Minibinder variants against ProP activator

The surface covered by the binder was mostly helical, mixing nonpolar patches with many lysines and arginines. It belonged to the activator of osmoprotectant transporter ProP from Betaproteobacteria, of which the sequence used may be a single domain. All structures and outcomes here were computed, and none was confirmed by experiment.

Target sequence: MLSMNTPAVATTPNPVQTARVLLKELQEKFAVFRDYQPLAIGIDKQLIALTPELNRKTLRIALGMHTNSLRYLKGMEKATHRFDLEGNSTDEVTEVHRTHATETLRERFKKNAEQRKAQRAAEAAQEAAEKAARQHAEKLNQLTAKFSRNRG

Starting minibinder, 67 residues: GDFVVTFDEMDEFYALLFAFFEDPDGGRRELLAFLEQFSPSQLALFFDLAYMFARRGPGWYQVFDDQ

Here is the predicted structure of the unmutated complex.
């Protein structure tokens, strides 16, 4: 149960916020994160070796956030090599990994395009309804004007 | 609008989904709070995103050794 409604100054970090703080620190410290370069396989072990007190769960969340972001996936699509914390090339990006990035991106862009099409259709329907309402009101005004003139 | 989810919102969704998978008790509240702001059409997209994420399997975590 989400029981307490009175945190002391809102200050128990949630796992999302904790991971975001960690990711920001990684981007500040390491160019490979800051520039969204393809990350070396095993970079989590390299990070733990440098900072053994890192919470492994928090690190996994942070790496997941980073590697599944739009920007990282766009870079992976065209990537040839992976880089470690020092910027050394360590592994090649395989065609399997590039294809995965391409397919993931295509799925996201396809869904976004479908939503934009639905939004445009909804907007067009509303504009048509508004136009019909104005035309109805104009016809009513014309009838009212004719009736008033005929009172003569 | 009521239909469109931005790419920034998709990135946020995946961040929350990862947090939920790694720490369900700690991440559930944030994921649900995020989802409350969206229309049914937008929620249908997040459902599709979660489905596609699950189907891709471990290849999407290609930075973990022995994962």

The binder's first helix lay across target residues Ile61, Gly64, Met65, Leu70 and Arg108. Its N-terminal loop and third helix met the target helix bearing Glu107, Lys111, Gln115 and Gln119, while its C-terminal loop reached the target's Leu39 and Leu63. Each variant was made from and compared with the best design so far, called the current lead, which at first was the starting design.

The first variant paired p.Ala15Ile with p.Val63Ile and was predicted to reduce binding. In the first helix, Ile15 rested against target Met65, as alanine had. In the C-terminal loop, Ile63 kept the contact with target Leu39 and the backbone hydrogen bond to Gly42, but traded target Thr67 for Leu63. One of the larger side chains may have fitted poorly, though neither was tested alone. Both were dropped.

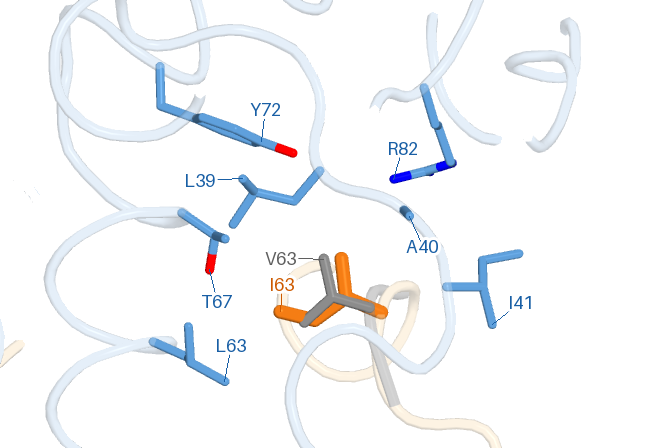
The binder's p.Val63Ile site, with the old side chain gray, the new one orange and target residues, including Leu39, Leu63 and Thr67, blue. Each close-up shows one of several predicted models, with close polar atoms joined by dashes; the text follows the consensus of the predictions, so the two can differ.

The p.Phe64Ile variant's predicted grip on the target was about as tight as before. In the C-terminal loop, phenylalanine had touched target Asp44, Arg60 and Leu63, and isoleucine lost only Leu63. The aromatic ring therefore seemed dispensable, but the mutation was not kept.

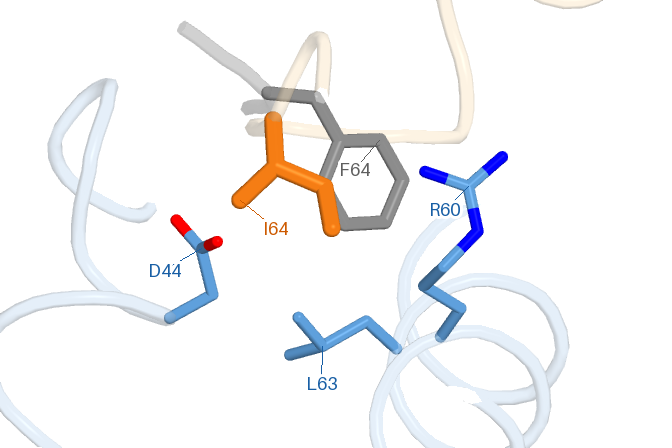
The binder's p.Phe64Ile site with target Asp44, Arg60 and Leu63.

After p.Leu45Asp, the binder was expected to bind far more loosely. Leu45, in the third helix, had leaned on target Lys111 and Gln115, whereas aspartate found no stable partner. The binder's N-terminal loop also lost backbone hydrogen bonds to target Gln119. Leucine probably covered the hydrocarbon stems of those long polar side chains, which a short carboxylate could not do even beside a lysine. Leu45 stayed.

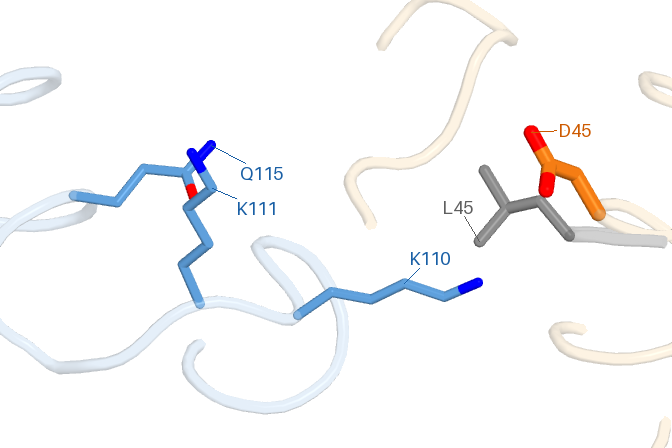
The binder's p.Leu45Asp site with target Lys110, Lys111 and Gln115.

Carrying p.Phe18Lys, the modelled complex appeared far less stable than with the current lead. Phe18, in the first helix, had lain against target Gly64 and Asn68. The variant could not be placed reliably on the target, so its contacts could not be read. Glycine leaves a flat opening on a helix that suits a ring, and a charged lysine there was plausibly costly. The mutation was discarded.

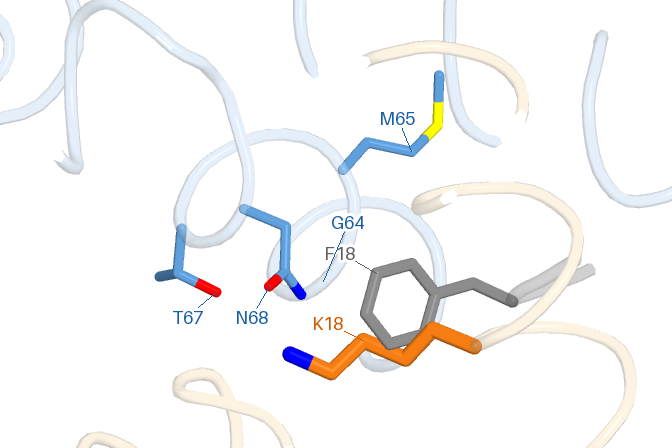
The binder's p.Phe18Lys site with target Gly64, Met65, Thr67 and Asn68.

Next came p.Gly1Thr, predicted to do little to binding. The N-terminal glycine had only grazed target Gln119, and threonine made fuller contact with it. Elsewhere, binder Arg56 lost its salt bridge to target Glu107. The current lead was retained.

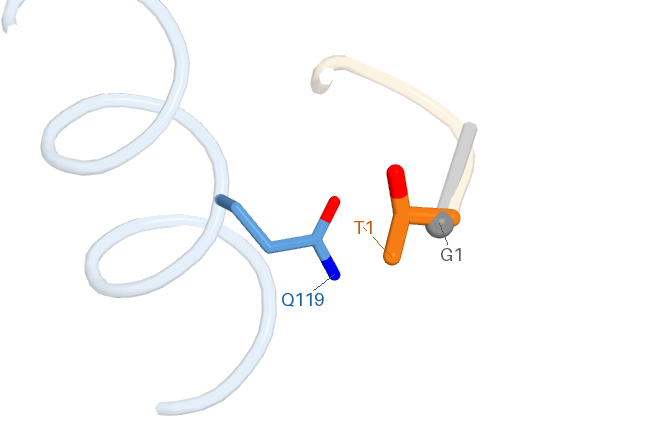
The binder's p.Gly1Thr site with target Gln119.

With p.Phe18Tyr and p.Trp60Arg, the binder's computed grip was tighter than before. Tyr18 kept a ring over target Gly64 and touched Ile61 in place of Asn68. In the binder's C-terminal loop, Trp60 had merely brushed target Thr67, Asn68 and His100, while the new arginine settled against His100. Either adjustment could have supplied the gain. Both mutations were carried forward in the new current lead.

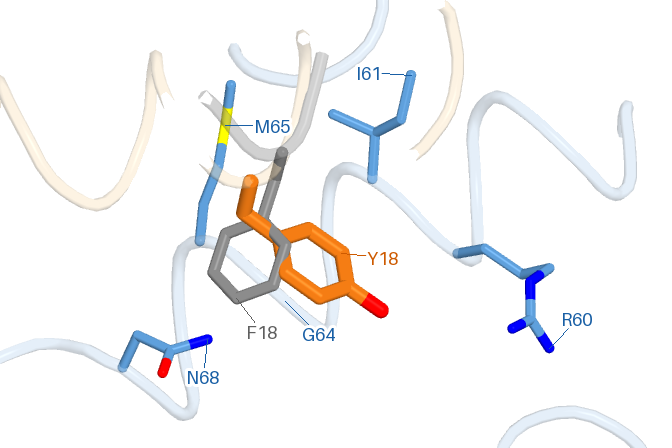
The binder's p.Phe18Tyr site with target Ile61, Gly64, Met65 and Asn68.

After p.Met10Asp and p.Arg60Pro, binding was predicted to be much looser. Met10, in the first helix, had only skimmed the target, and aspartate formed a salt bridge with target Arg108. Binder Pro60 kept the contact with target His100 and added His97. These gains did not explain the result. Aspartate may have weakened the helix, or proline may have restricted the loop, and neither was adopted.

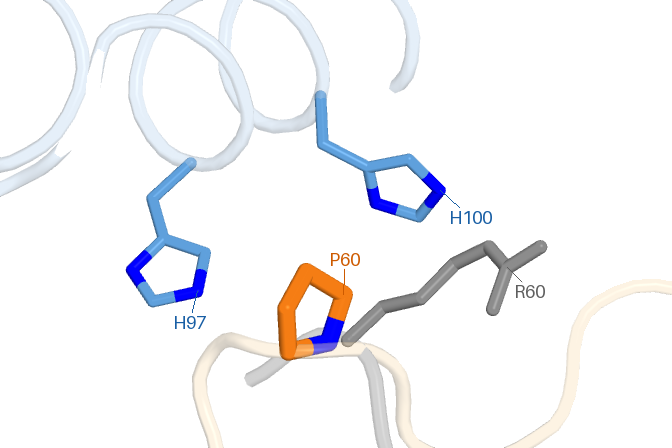
The binder's p.Arg60Pro site with target His97 and His100.

Carrying p.Gly1Leu, the modelled complex appeared about as stable as with the current lead. Where glycine had hardly reached target Gln119, Leu1 formed a backbone hydrogen bond to it, but binder Asp2 lost its own. The interaction seemed simply to move along the chain, and Gly1 stayed.

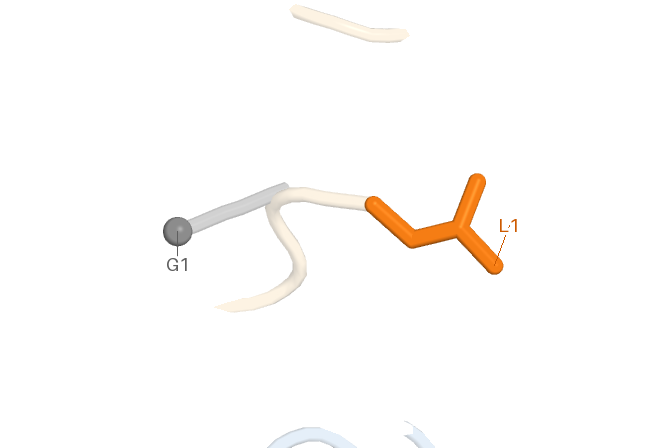
The binder's p.Gly1Leu site, with the old binder laid onto the new pose and no target residue near enough to draw.

For p.Gln67Thr, the predicted call was no real change in binding. Neither residue held a lasting contact with the target from the binder's C-terminus. Contacts appeared elsewhere, between binder Ala19 and target Val16 and between binder Tyr61 and target Gly64, without evident benefit. The mutation was left out.

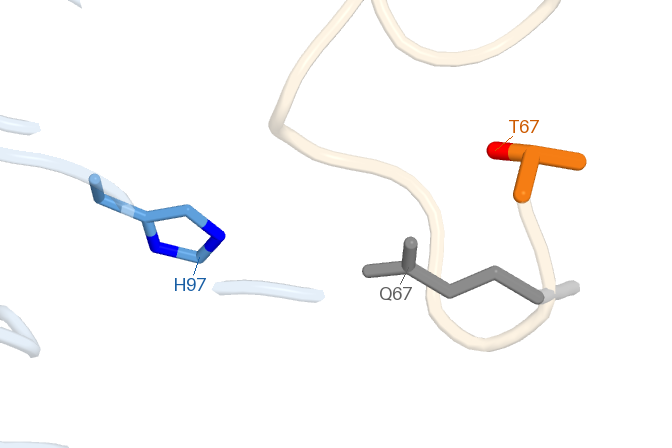
The binder's p.Gln67Thr site with target His97.

The variant with p.Asp23Glu and p.Glu30Met had a predicted grip much like the current lead's. In the loop after the first helix, Glu23 stayed against target Lys57 and also reached Pro15. In the second helix, Met30 still touched target Asn14 but gave up glutamate's hydrogen bond to it and the contact with target Val16. Gains and losses may have cancelled, and neither mutation was kept.

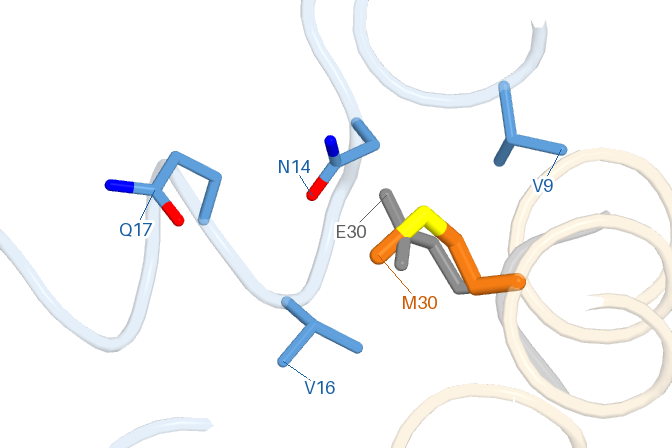
The binder's p.Glu30Met site with target Val9, Asn14, Val16 and Gln17.

After p.Asp65Ser and p.Asp66Glu, the binder was expected to bind about as before. Ser65 replaced a salt bridge to target Lys45 with a hydrogen bond, and Glu66 lost the salt bridge that aspartate had made with target Arg60. These charge pairs on the binder's tail probably contributed little, as is common where water competes for them. The current lead was unchanged.

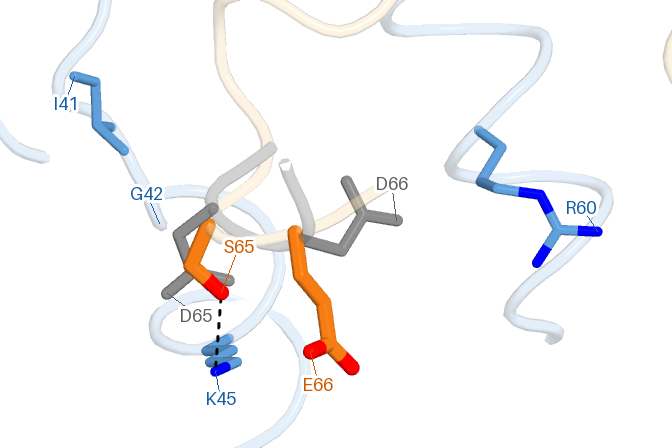
The binder's p.Asp65Ser and p.Asp66Glu sites with target Ile41, Gly42, Lys45 and Arg60.

Carrying p.Phe7Asp, the modelled complex appeared more stable than with the current lead. Phe7, in the first helix, had touched target Leu70, Arg108, Phe109 and Asn112, and aspartate retained only Leu70. Binder Phe3, however, left target Ala118 and its backbone hydrogen bond to Gln119 and settled against target Phe109, Asn112 and Ala113. Removing one ring apparently made room for another, and a negative charge may also have suited this basic region. This variant became the current lead.

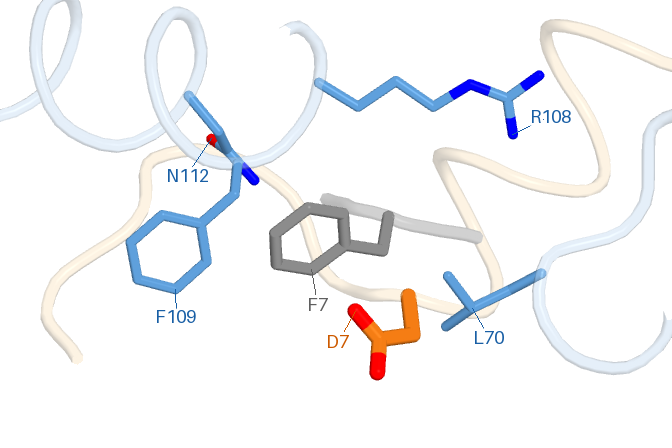
The binder's p.Phe7Asp site with target Leu70, Arg108, Phe109 and Asn112.

The pairing of p.Phe3Glu with p.Asp11Asn was predicted to reduce binding. Glu3 lost the ring's contacts with target Phe109, Asn112 and Ala113 and only brushed Gln119. In the first helix, Asn11 kept the hydrogen bond to the backbone of target Leu70 but no longer nestled against Ser69 and Leu70. Loss of the ring was a plausible cause, although the change at binder position 11 could not be excluded. Both were dropped.

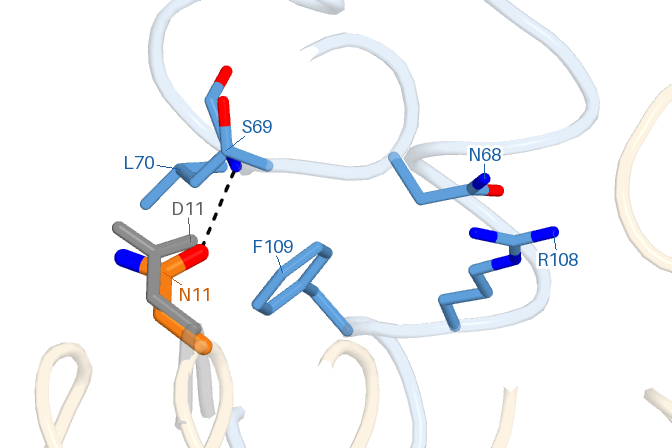
The binder's p.Asp11Asn site with target Ser69, Leu70, Arg108 and Phe109.

The p.Met52Asp variant's computed grip was neither clearly tighter nor looser. Met52, in the third helix, had rested on target Glu107. Aspartate formed a salt bridge with target Lys111 but brought its negative charge close to Glu107, so attraction and repulsion may have balanced. Met52 stayed.

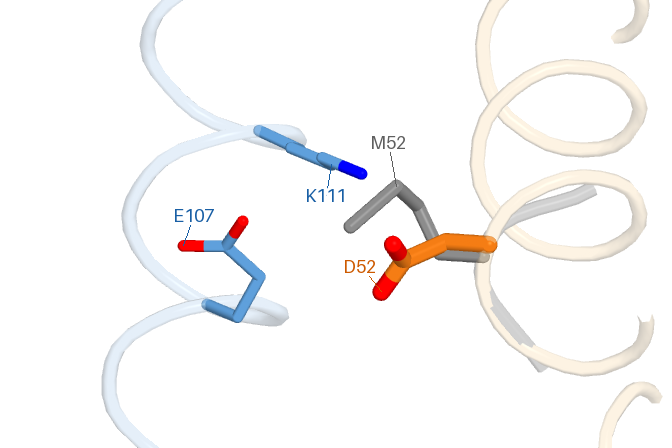
The binder's p.Met52Asp site with target Glu107 and Lys111.

After p.Phe3Gln and p.Asp7Arg, the binder was predicted to bind more loosely. Gln3 gave up the ring's seat by target Phe109 and made only glancing contact with target Asn112 and Arg116. Arg7 still touched target Leu70 but placed a positive charge near target Lys74. Either the lost packing or the repulsion could have been responsible, and neither mutation was retained.

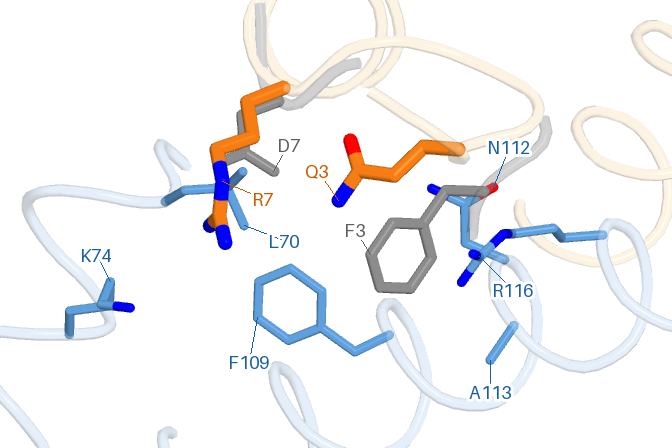
The binder's p.Phe3Gln and p.Asp7Arg sites with target Leu70, Lys74, Phe109, Asn112, Ala113 and Arg116.

Carrying p.Glu30Ser and p.Met52Asp, the modelled complex appeared about as stable as with the current lead. Ser30 kept the contact with target Val16 but lost Asn14. Asp52 again paired with target Lys111 in place of methionine's contact with Glu107, and binder Arg56 lost its salt bridge to that glutamate. Both positions seemed tolerant, and the mutations were not carried forward.

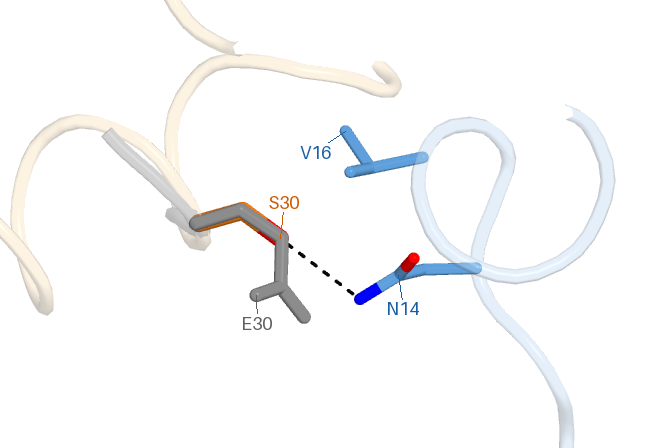
The binder's p.Glu30Ser site with target Asn14 and Val16.

The best design overall combined p.Phe7Asp, p.Phe18Tyr and p.Trp60Arg. It was predicted to bind better than the starting design, and its interface was modelled with confidence.

Final sequence: GDFVVTDDEMDEFYALLYAFFEDPDGGRRELLAFLEQFSPSQLALFFDLAYMFARRGPGRYQVFDDQ

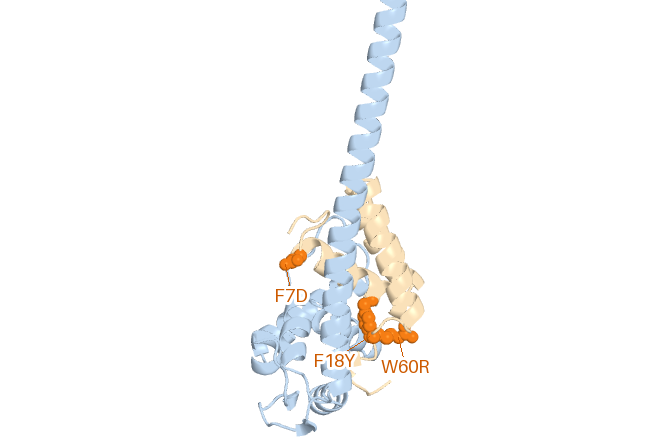
The whole final complex, with the target pale blue, the binder pale orange and the side chains changed from the start as orange spheres.

For this target, the predictions favored an aromatic ring at binder position 18, over target Gly64, and a nonpolar side chain such as leucine at position 45, against target Lys111 and Gln115. They preferred aspartate to phenylalanine at binder position 7, together with Phe3 seated against target Phe109, Asn112 and Ala113. Support for binder Phe3, for Asp11 beside target Leu70 and for Arg60 beside target His100 was less direct, because those positions were only mutated alongside others.

The predictions argued most clearly against lysine at binder position 18 and aspartate at 45. They also strongly disfavored Asp10 combined with Pro60, and disfavored Ile15 combined with Ile63, as well as both variants with a polar residue at position 3. Binder positions 1, 23, 30, 52 and 64 to 67 tolerated the mutations tried. Despite the target's many basic residues, adding a salt bridge was not enough to improve predicted binding, which seemed to depend more on well-placed aromatic and nonpolar side chains.